# Side-chain swaps in an antibody Fv directed at an Algoriphagus acyl carrier protein

The starting design was an antibody Fv modelled against the helices and C-terminal tail of an acyl carrier protein from Algoriphagus. All structures and binding effects were predicted computationally, with none measured by experiment.

Target sequence: MDDTVQTTKEKILETIIGILKKQKRFKDFEITGKTHLDRDLKMNAVEIAKFARGMEVSFGIQITSNTMVFLRDMESLVFYIDTQIFKKITQV

Starting design: VH: EVQLVESGGGLIQPGGSLRLSCSASEFTLSKYGTTWVRQAPGKGLEWVSIILVDGGTHYADSVKGRFSISRDDSRNTLYLQMNSLRAEDTAVYYCARLQPLENENIFSVVPGIWGQGTMVTVSS VL: QSALTQPPSASGSPGQSVTISCTGTRSDGVEYSHVSWYQQHPGKAPKLIISEDSKRLSGVPARFSGSKSGNRASLTVSGLQTEDEADYYCSSRLFFTSRYVFGTGTKVTVL

Numbering is sequential along each chain rather than by an antibody scheme. Binder residues carry the prefix VH or VL, and all others belong to the target.

VH lay along the end of the last helix and the tail, forming backbone hydrogen bonds with Ile89, Thr90 and Val92. VL covered the helical surface around Thr8, Lys9, Phe79 and Asp82. The chains met over Phe86.

## 1. VL S33Y

VL S33Y was predicted to bind far worse than the starting design. In CDR-L1, VL Ser33 had only grazed Phe79, Asp82 and Thr83, and the variant could not be placed reliably. There may have been too little room for a tyrosine ring.

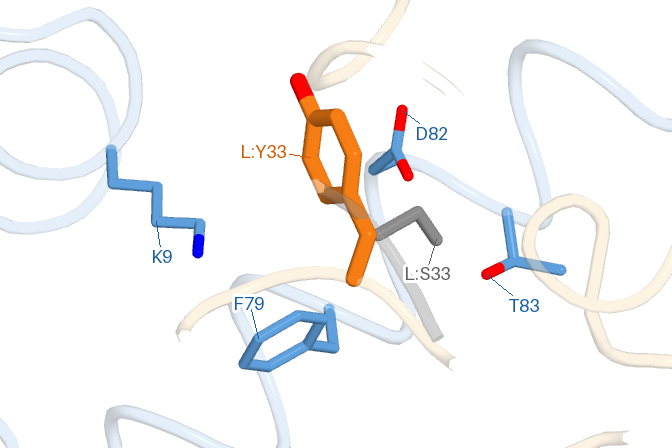
VL S33Y overlaid on the earlier pose, with the old side chain gray, the new one orange and target Lys9, Phe79, Asp82 and Thr83 blue. Each close-up shows one of several predicted models, with close polar atoms joined by dashes; the discussion ignores those that don't recur across predictions.

## 2. VL R93L

VL R93L ranked far lower than the starting design. VL Arg93, in CDR-L3, had formed a salt bridge with Asp82 and rested against Phe86. Leucine gave no dependable pose, plausibly because it offered the aspartate no polar partner.

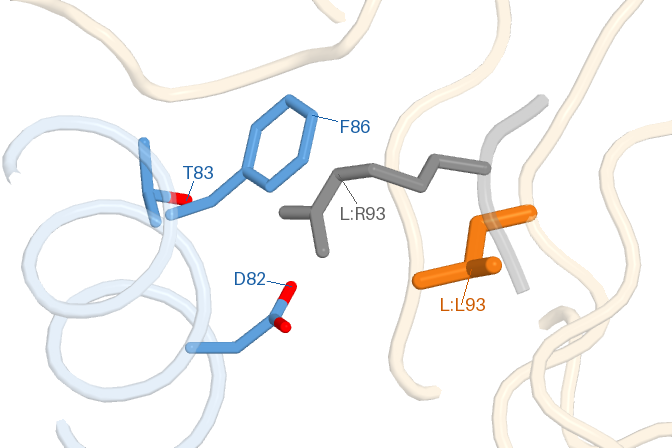
VL R93L overlaid on the earlier pose, beside Asp82, Thr83 and Phe86.

## 3. VH D54M + VL F96K

The predicted effect of VH D54M + VL F96K was strongly negative. VH Asp54 in CDR-H2 had merely brushed Ile89, whereas VL Phe96 in CDR-L3 had packed against Thr8, Ile12, Asp82 and Ile85. The variant's placement was uncertain. A charge among those isoleucines could be costly, but the swaps were not tested separately.

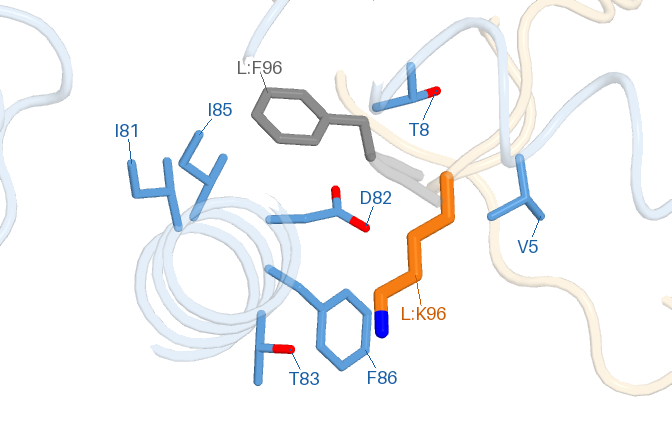
VL F96K with nearby Thr8, Asp82, Ile85 and Phe86.

## 4. VL F95Q + VL T97Y

VL F95Q + VL T97Y was a much poorer predicted binder. Within CDR-L3, VL Phe95 had spanned Thr8, Lys9, Val78, Phe79 and Asp82, while VL Thr97 had scarcely reached Phe86. No reliable complex emerged, and either lost aromatic packing or the tyrosine's bulk could have been responsible.

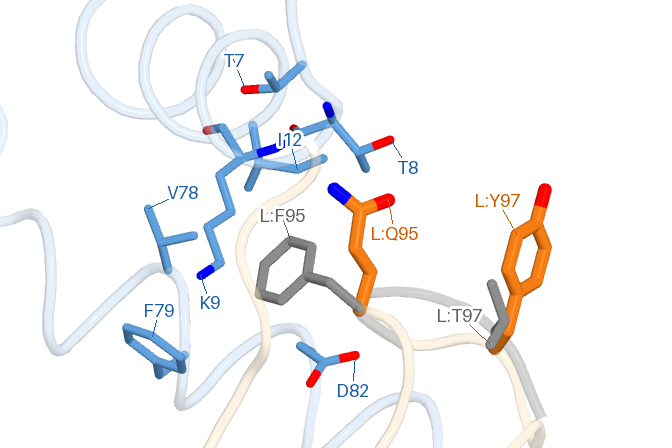
VL F95Q + VL T97Y superposed on the earlier pose, near Thr8, Lys9, Phe79 and Asp82.

## 5. VL R93Y

VL R93Y was predicted to destabilize the complex greatly, and its binding mode was unresolved. Tyrosine can in principle pack against Phe86 and donate a hydrogen bond, but this apparently could not replace arginine's salt bridge to Asp82.

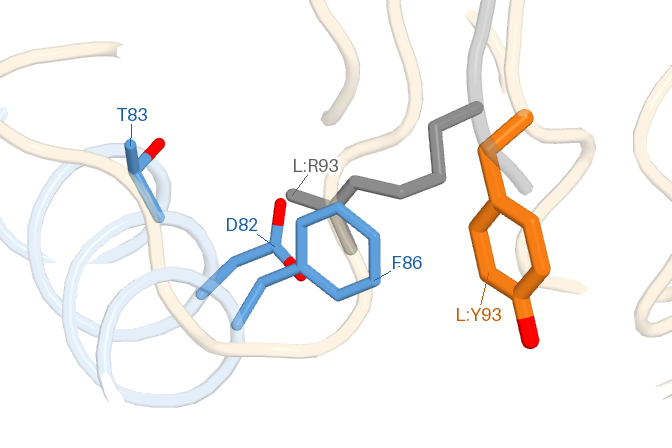
VL R93Y on the earlier pose, with Asp82, Thr83 and Phe86.

## 6. VH L98S + VL R93K

VH L98S + VL R93K ranked far lower and yielded no trustworthy pose. Serine removed most of the CDR-H3 side chain that had contacted Phe86 and Thr90. Lysine kept the charge that had paired with Asp82 but lacked arginine's flat guanidinium group. This step could not show whether lysine alone would be tolerated.

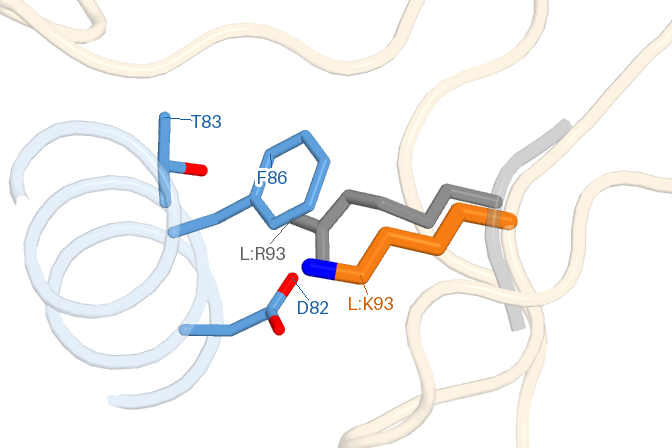
VL R93K superposed on the earlier pose, with Asp82, Thr83 and Phe86.

## 7. VH N105E

VH N105E was predicted to bind better and became the working design. In CDR-H3, VH Asn105 had leaned on Phe70, whereas the glutamate only skimmed Thr64 and Thr67. These contacts did not explain the gain.

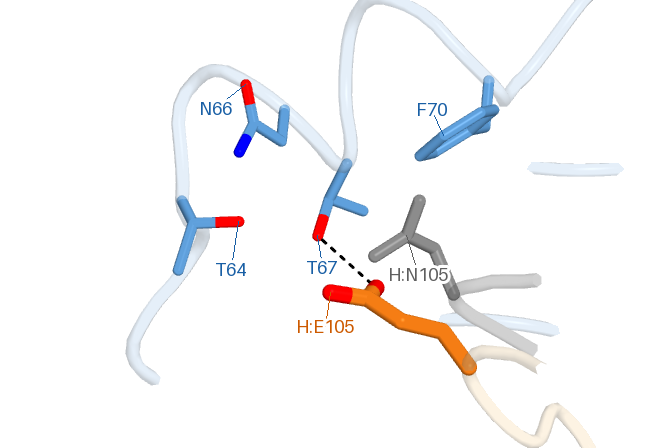
VH N105E near Thr64, Asn66, Thr67 and Phe70.

## 8. VH V53N

Against the new working design, VH V53N was a far poorer predicted binder. VH Val53 in CDR-H2 had packed along Ile89 through Val92, with a backbone hydrogen bond to Ile89. Asparagine bonded to the Gln91 backbone but lost Ile89 and Val92, and hydrogen bonds from VL Glu31 and VL Tyr32 to Lys9 also disappeared. A compact, β-branched side chain probably fitted the helix end better.

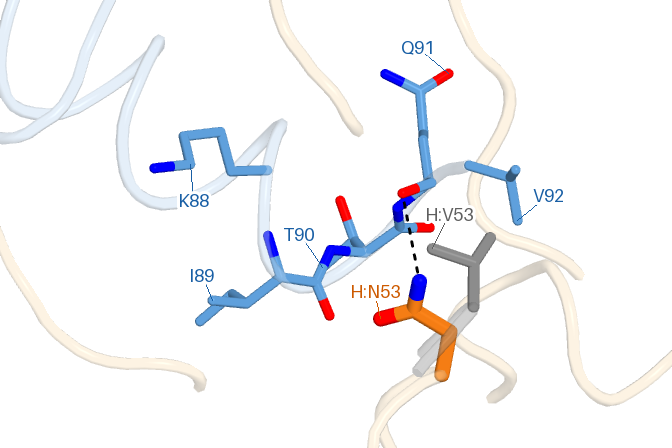
VH V53N alongside the target segment from Lys88 to Val92.

## 9. VH L52E + VH E105L

VH L52E + VH E105L had a large negative predicted effect, leaving the Fv's position in doubt. VH Leu52 in CDR-H2 had lain against Ile89, an unpromising neighbor for a carboxylate. The other swap removed the glutamate gained near Thr64 and Thr67 in step 7, so either could have contributed.

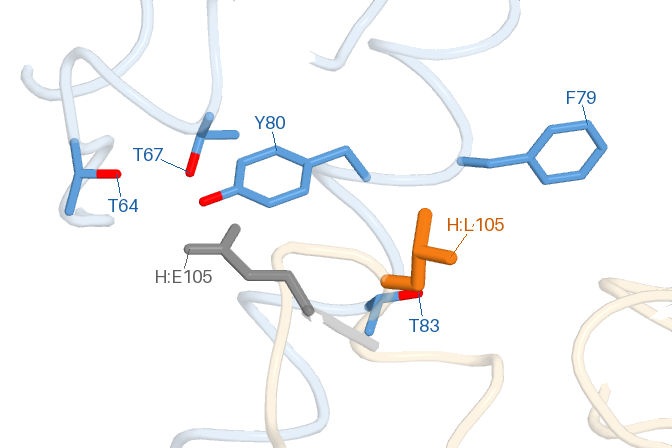
VH E105L overlaid on the earlier pose, near Thr64, Thr67 and Tyr80.

## 10. VH Y32N + VL F96V

VH Y32N + VL F96V was predicted to bind much worse. The CDR-H1 position remained marginal, with asparagine grazing Thr90 and Gln91. VL Val96 kept Thr8 and its backbone hydrogen bond to Asp82 but stopped packing against Ile12, Asp82 and Ile85. VL Glu31 gained a salt bridge to Lys9 while losing hydrogen bonds to Thr7 and the Lys9 backbone. Valine may have been too short, although its effect was not isolated.

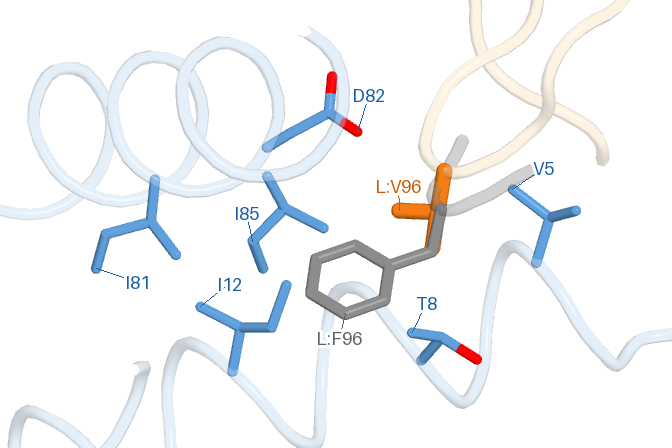
VL F96V with Thr8, Ile12, Asp82 and Ile85.

## 11. VH P100V

VH P100V was predicted to stabilize the complex and was carried forward with VH N105E. The CDR-H3 proline had contacted Gln91, and valine reached Lys87 as well. The pose shifted, bringing VH Tyr32 onto Gln91 and VH Phe107 onto Gln84 and Lys87, while VL Glu31 released Thr7 and the Lys9 backbone. Removing proline's backbone constraint may have let the loop settle against the helix.

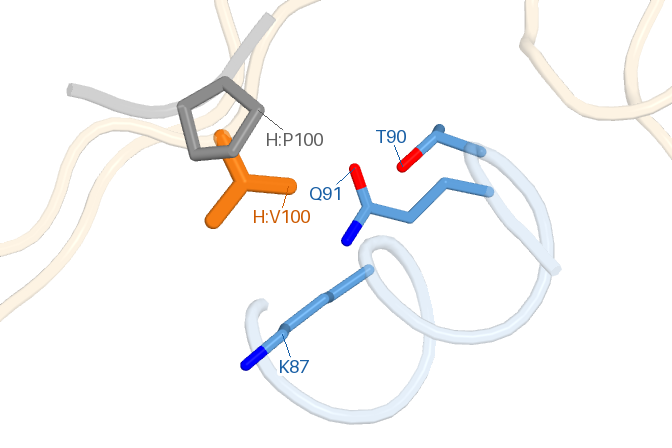
VH P100V near Lys87, Thr90 and Gln91, with the old binder superposed on the new pose.

## 12. VL R93L

Repeated in the updated working design, VL R93L again ranked far lower. VL Arg93 had by then added a hydrogen bond to Thr83 to its contacts with Asp82 and Phe86. The leucine variant could not be positioned with confidence, suggesting that the shifted pose still depended on these polar interactions.

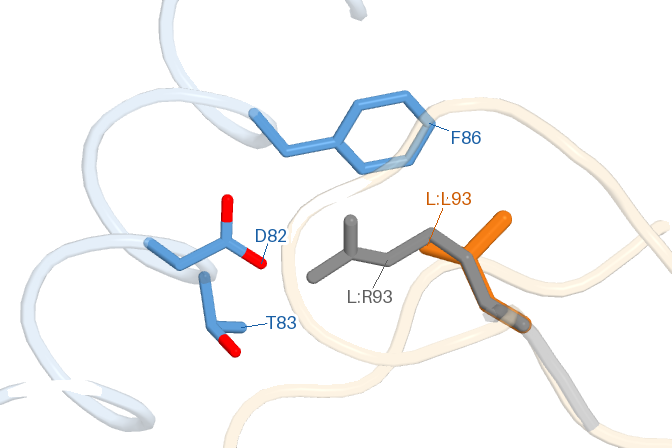
VL R93L laid over the preceding pose, beside Asp82, Thr83 and Phe86.

## 13. VH L52N + VH V109M

VH L52N + VH V109M was predicted to destabilize the complex severely. VH Asn52 kept Ile89 but lost Phe86. In CDR-H3, VH Met109 kept Phe86 but exchanged Lys87 and Thr90 for Gln91. The pose moved, and although VL gained packing against Lys9 and Val78, VH Lys31 lost its backbone bond to Val92. Either swap might have disturbed the fit along the tail.

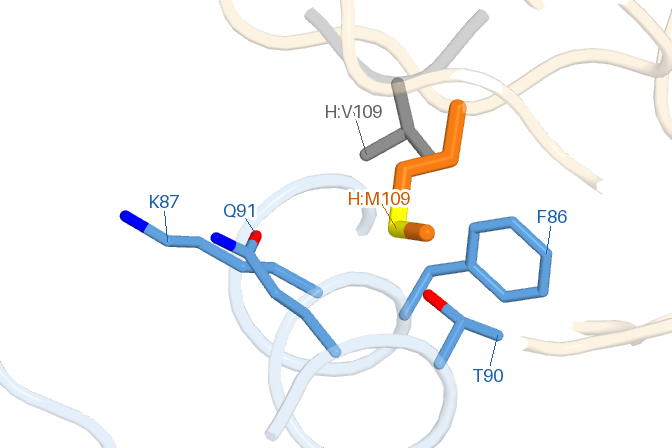
VH V109M with Phe86, Lys87, Thr90 and Gln91.

## 14. VL F96L

VL F96L ranked about level with the working design and was not retained. Leucine gave up Val5, Lys9, Val78 and Phe79 but preserved packing against Thr8, Ile12 and Asp82, along with the backbone hydrogen bond. Elsewhere, contacts with Phe70 and Thr7 appeared as VH Phe107 left Gln84 and Lys87. An aromatic ring therefore seemed dispensable at VL position 96.

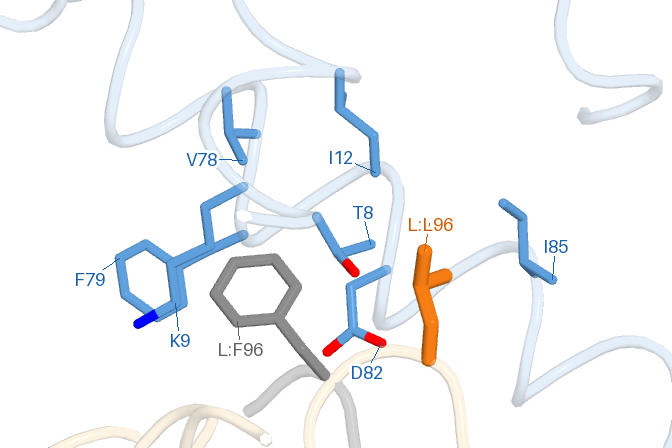
VL F96L among Thr8, Ile12, Phe79 and Asp82.

## 15. VH L98Q

VH L98Q was a poorer predicted binder. VH Leu98 had packed against Thr90, which glutamine hardly reached. A polar amide probably made a less suitable partner for the threonine's methyl group, consistent with the result involving serine in step 6.

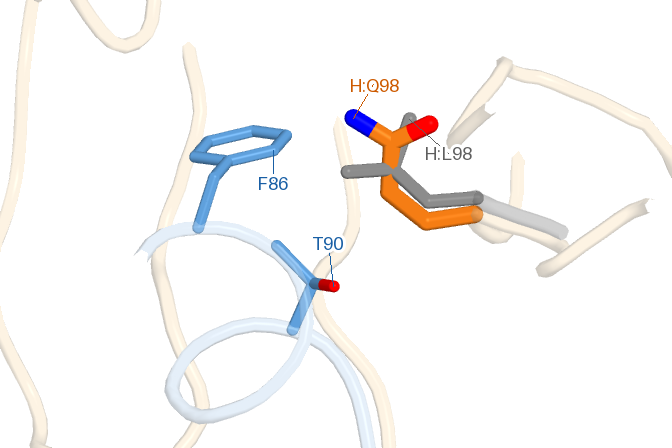
VH L98Q beside Phe86 and Thr90.

## 16. VH V53T + VL F96M

The predicted effect of VH V53T + VL F96M was positive, and both swaps entered the working design. VH Thr53 kept valine's contacts and added a hydrogen bond to the Ile89 backbone. Unlike asparagine, it supplied a polar group while preserving the branched shape. VL Met96 retained Thr8, Ile12 and Asp82 and reached Ile85, giving up the ring's other contacts.

As the pose shifted, VH Glu104 met Phe70 and VL Glu31 engaged Lys9 while leaving the like-charged Glu75, and VH Phe107 lost Gln84 and Lys87. Neither swap could be credited alone.

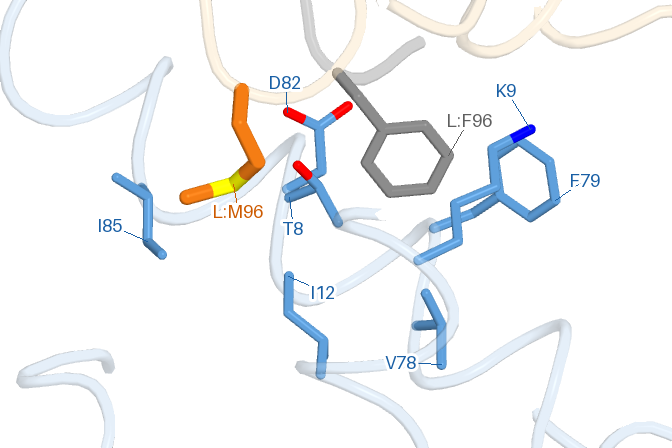
VL F96M with Thr8, Ile12, Asp82 and Ile85.

## 17. VL F95L

VL F95L was predicted to bind far worse. Leucine maintained contact with Thr8, Lys9, Phe79 and Asp82 but lost Ile12 and Val78, and the hydrogen bonds from VL Glu31 and VL Tyr32 to Lys9 broke. The ring's reach appeared necessary to fill the space between the helices.

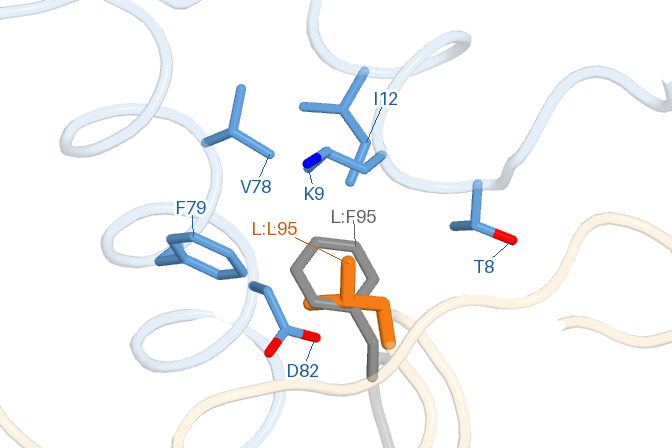
VL F95L among Thr8, Lys9, Ile12, Val78, Phe79 and Asp82.

## The resulting design and the target's preferences

The best design carried VH V53T + VH P100V + VH N105E + VL F96M. It ranked far higher than the starting design, and its interface was predicted with confidence.

Final design: VH: EVQLVESGGGLIQPGGSLRLSCSASEFTLSKYGTTWVRQAPGKGLEWVSIILTDGGTHYADSVKGRFSISRDDSRNTLYLQMNSLRAEDTAVYYCARLQVLENEEIFSVVPGIWGQGTMVTVSS VL: QSALTQPPSASGSPGQSVTISCTGTRSDGVEYSHVSWYQQHPGKAPKLIISEDSKRLSGVPARFSGSKSGNRASLTVSGLQTEDEADYYCSSRLFMTSRYVFGTGTKVTVL

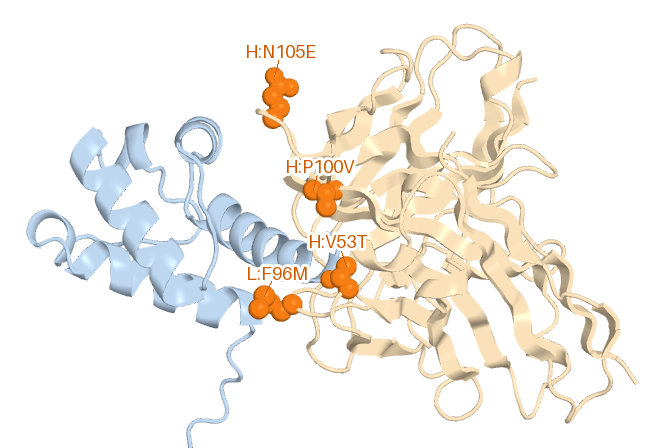
The final complex, with the target pale blue, the binder pale orange and side chains that differ from the start shown as orange spheres.

On the VL side, the predictions favored arginine at position 93 to pair with Asp82 and cover Phe86, and phenylalanine at 95 to reach Ile12 and Val78. VL position 96 was more permissive, accepting phenylalanine, leucine or methionine, all hydrophobic and long enough to contact Ile12. The small VL Ser33, which ended up hydrogen-bonded to Asp82, was preferred over tyrosine.

On the VH side, they favored a compact β-branched residue at position 53 beside the backbone bonds to the target's C-terminal end, leucine at 98 against Thr90, and valine at 100 against Lys87 and Gln91. Glutamate was preferred at VH position 105 for reasons the contacts left unclear. Support for the nonpolar VH Leu52 and VH Val109 around Phe86 came only from paired swaps.

The predictions argued against removing the charged partner of Asp82, shrinking VL Phe95, or putting amides or charges into the hydrophobic contacts. Added polarity at a packed site appeared most acceptable when, as with VH Thr53, it preserved the side chain's shape and found a hydrogen-bond partner.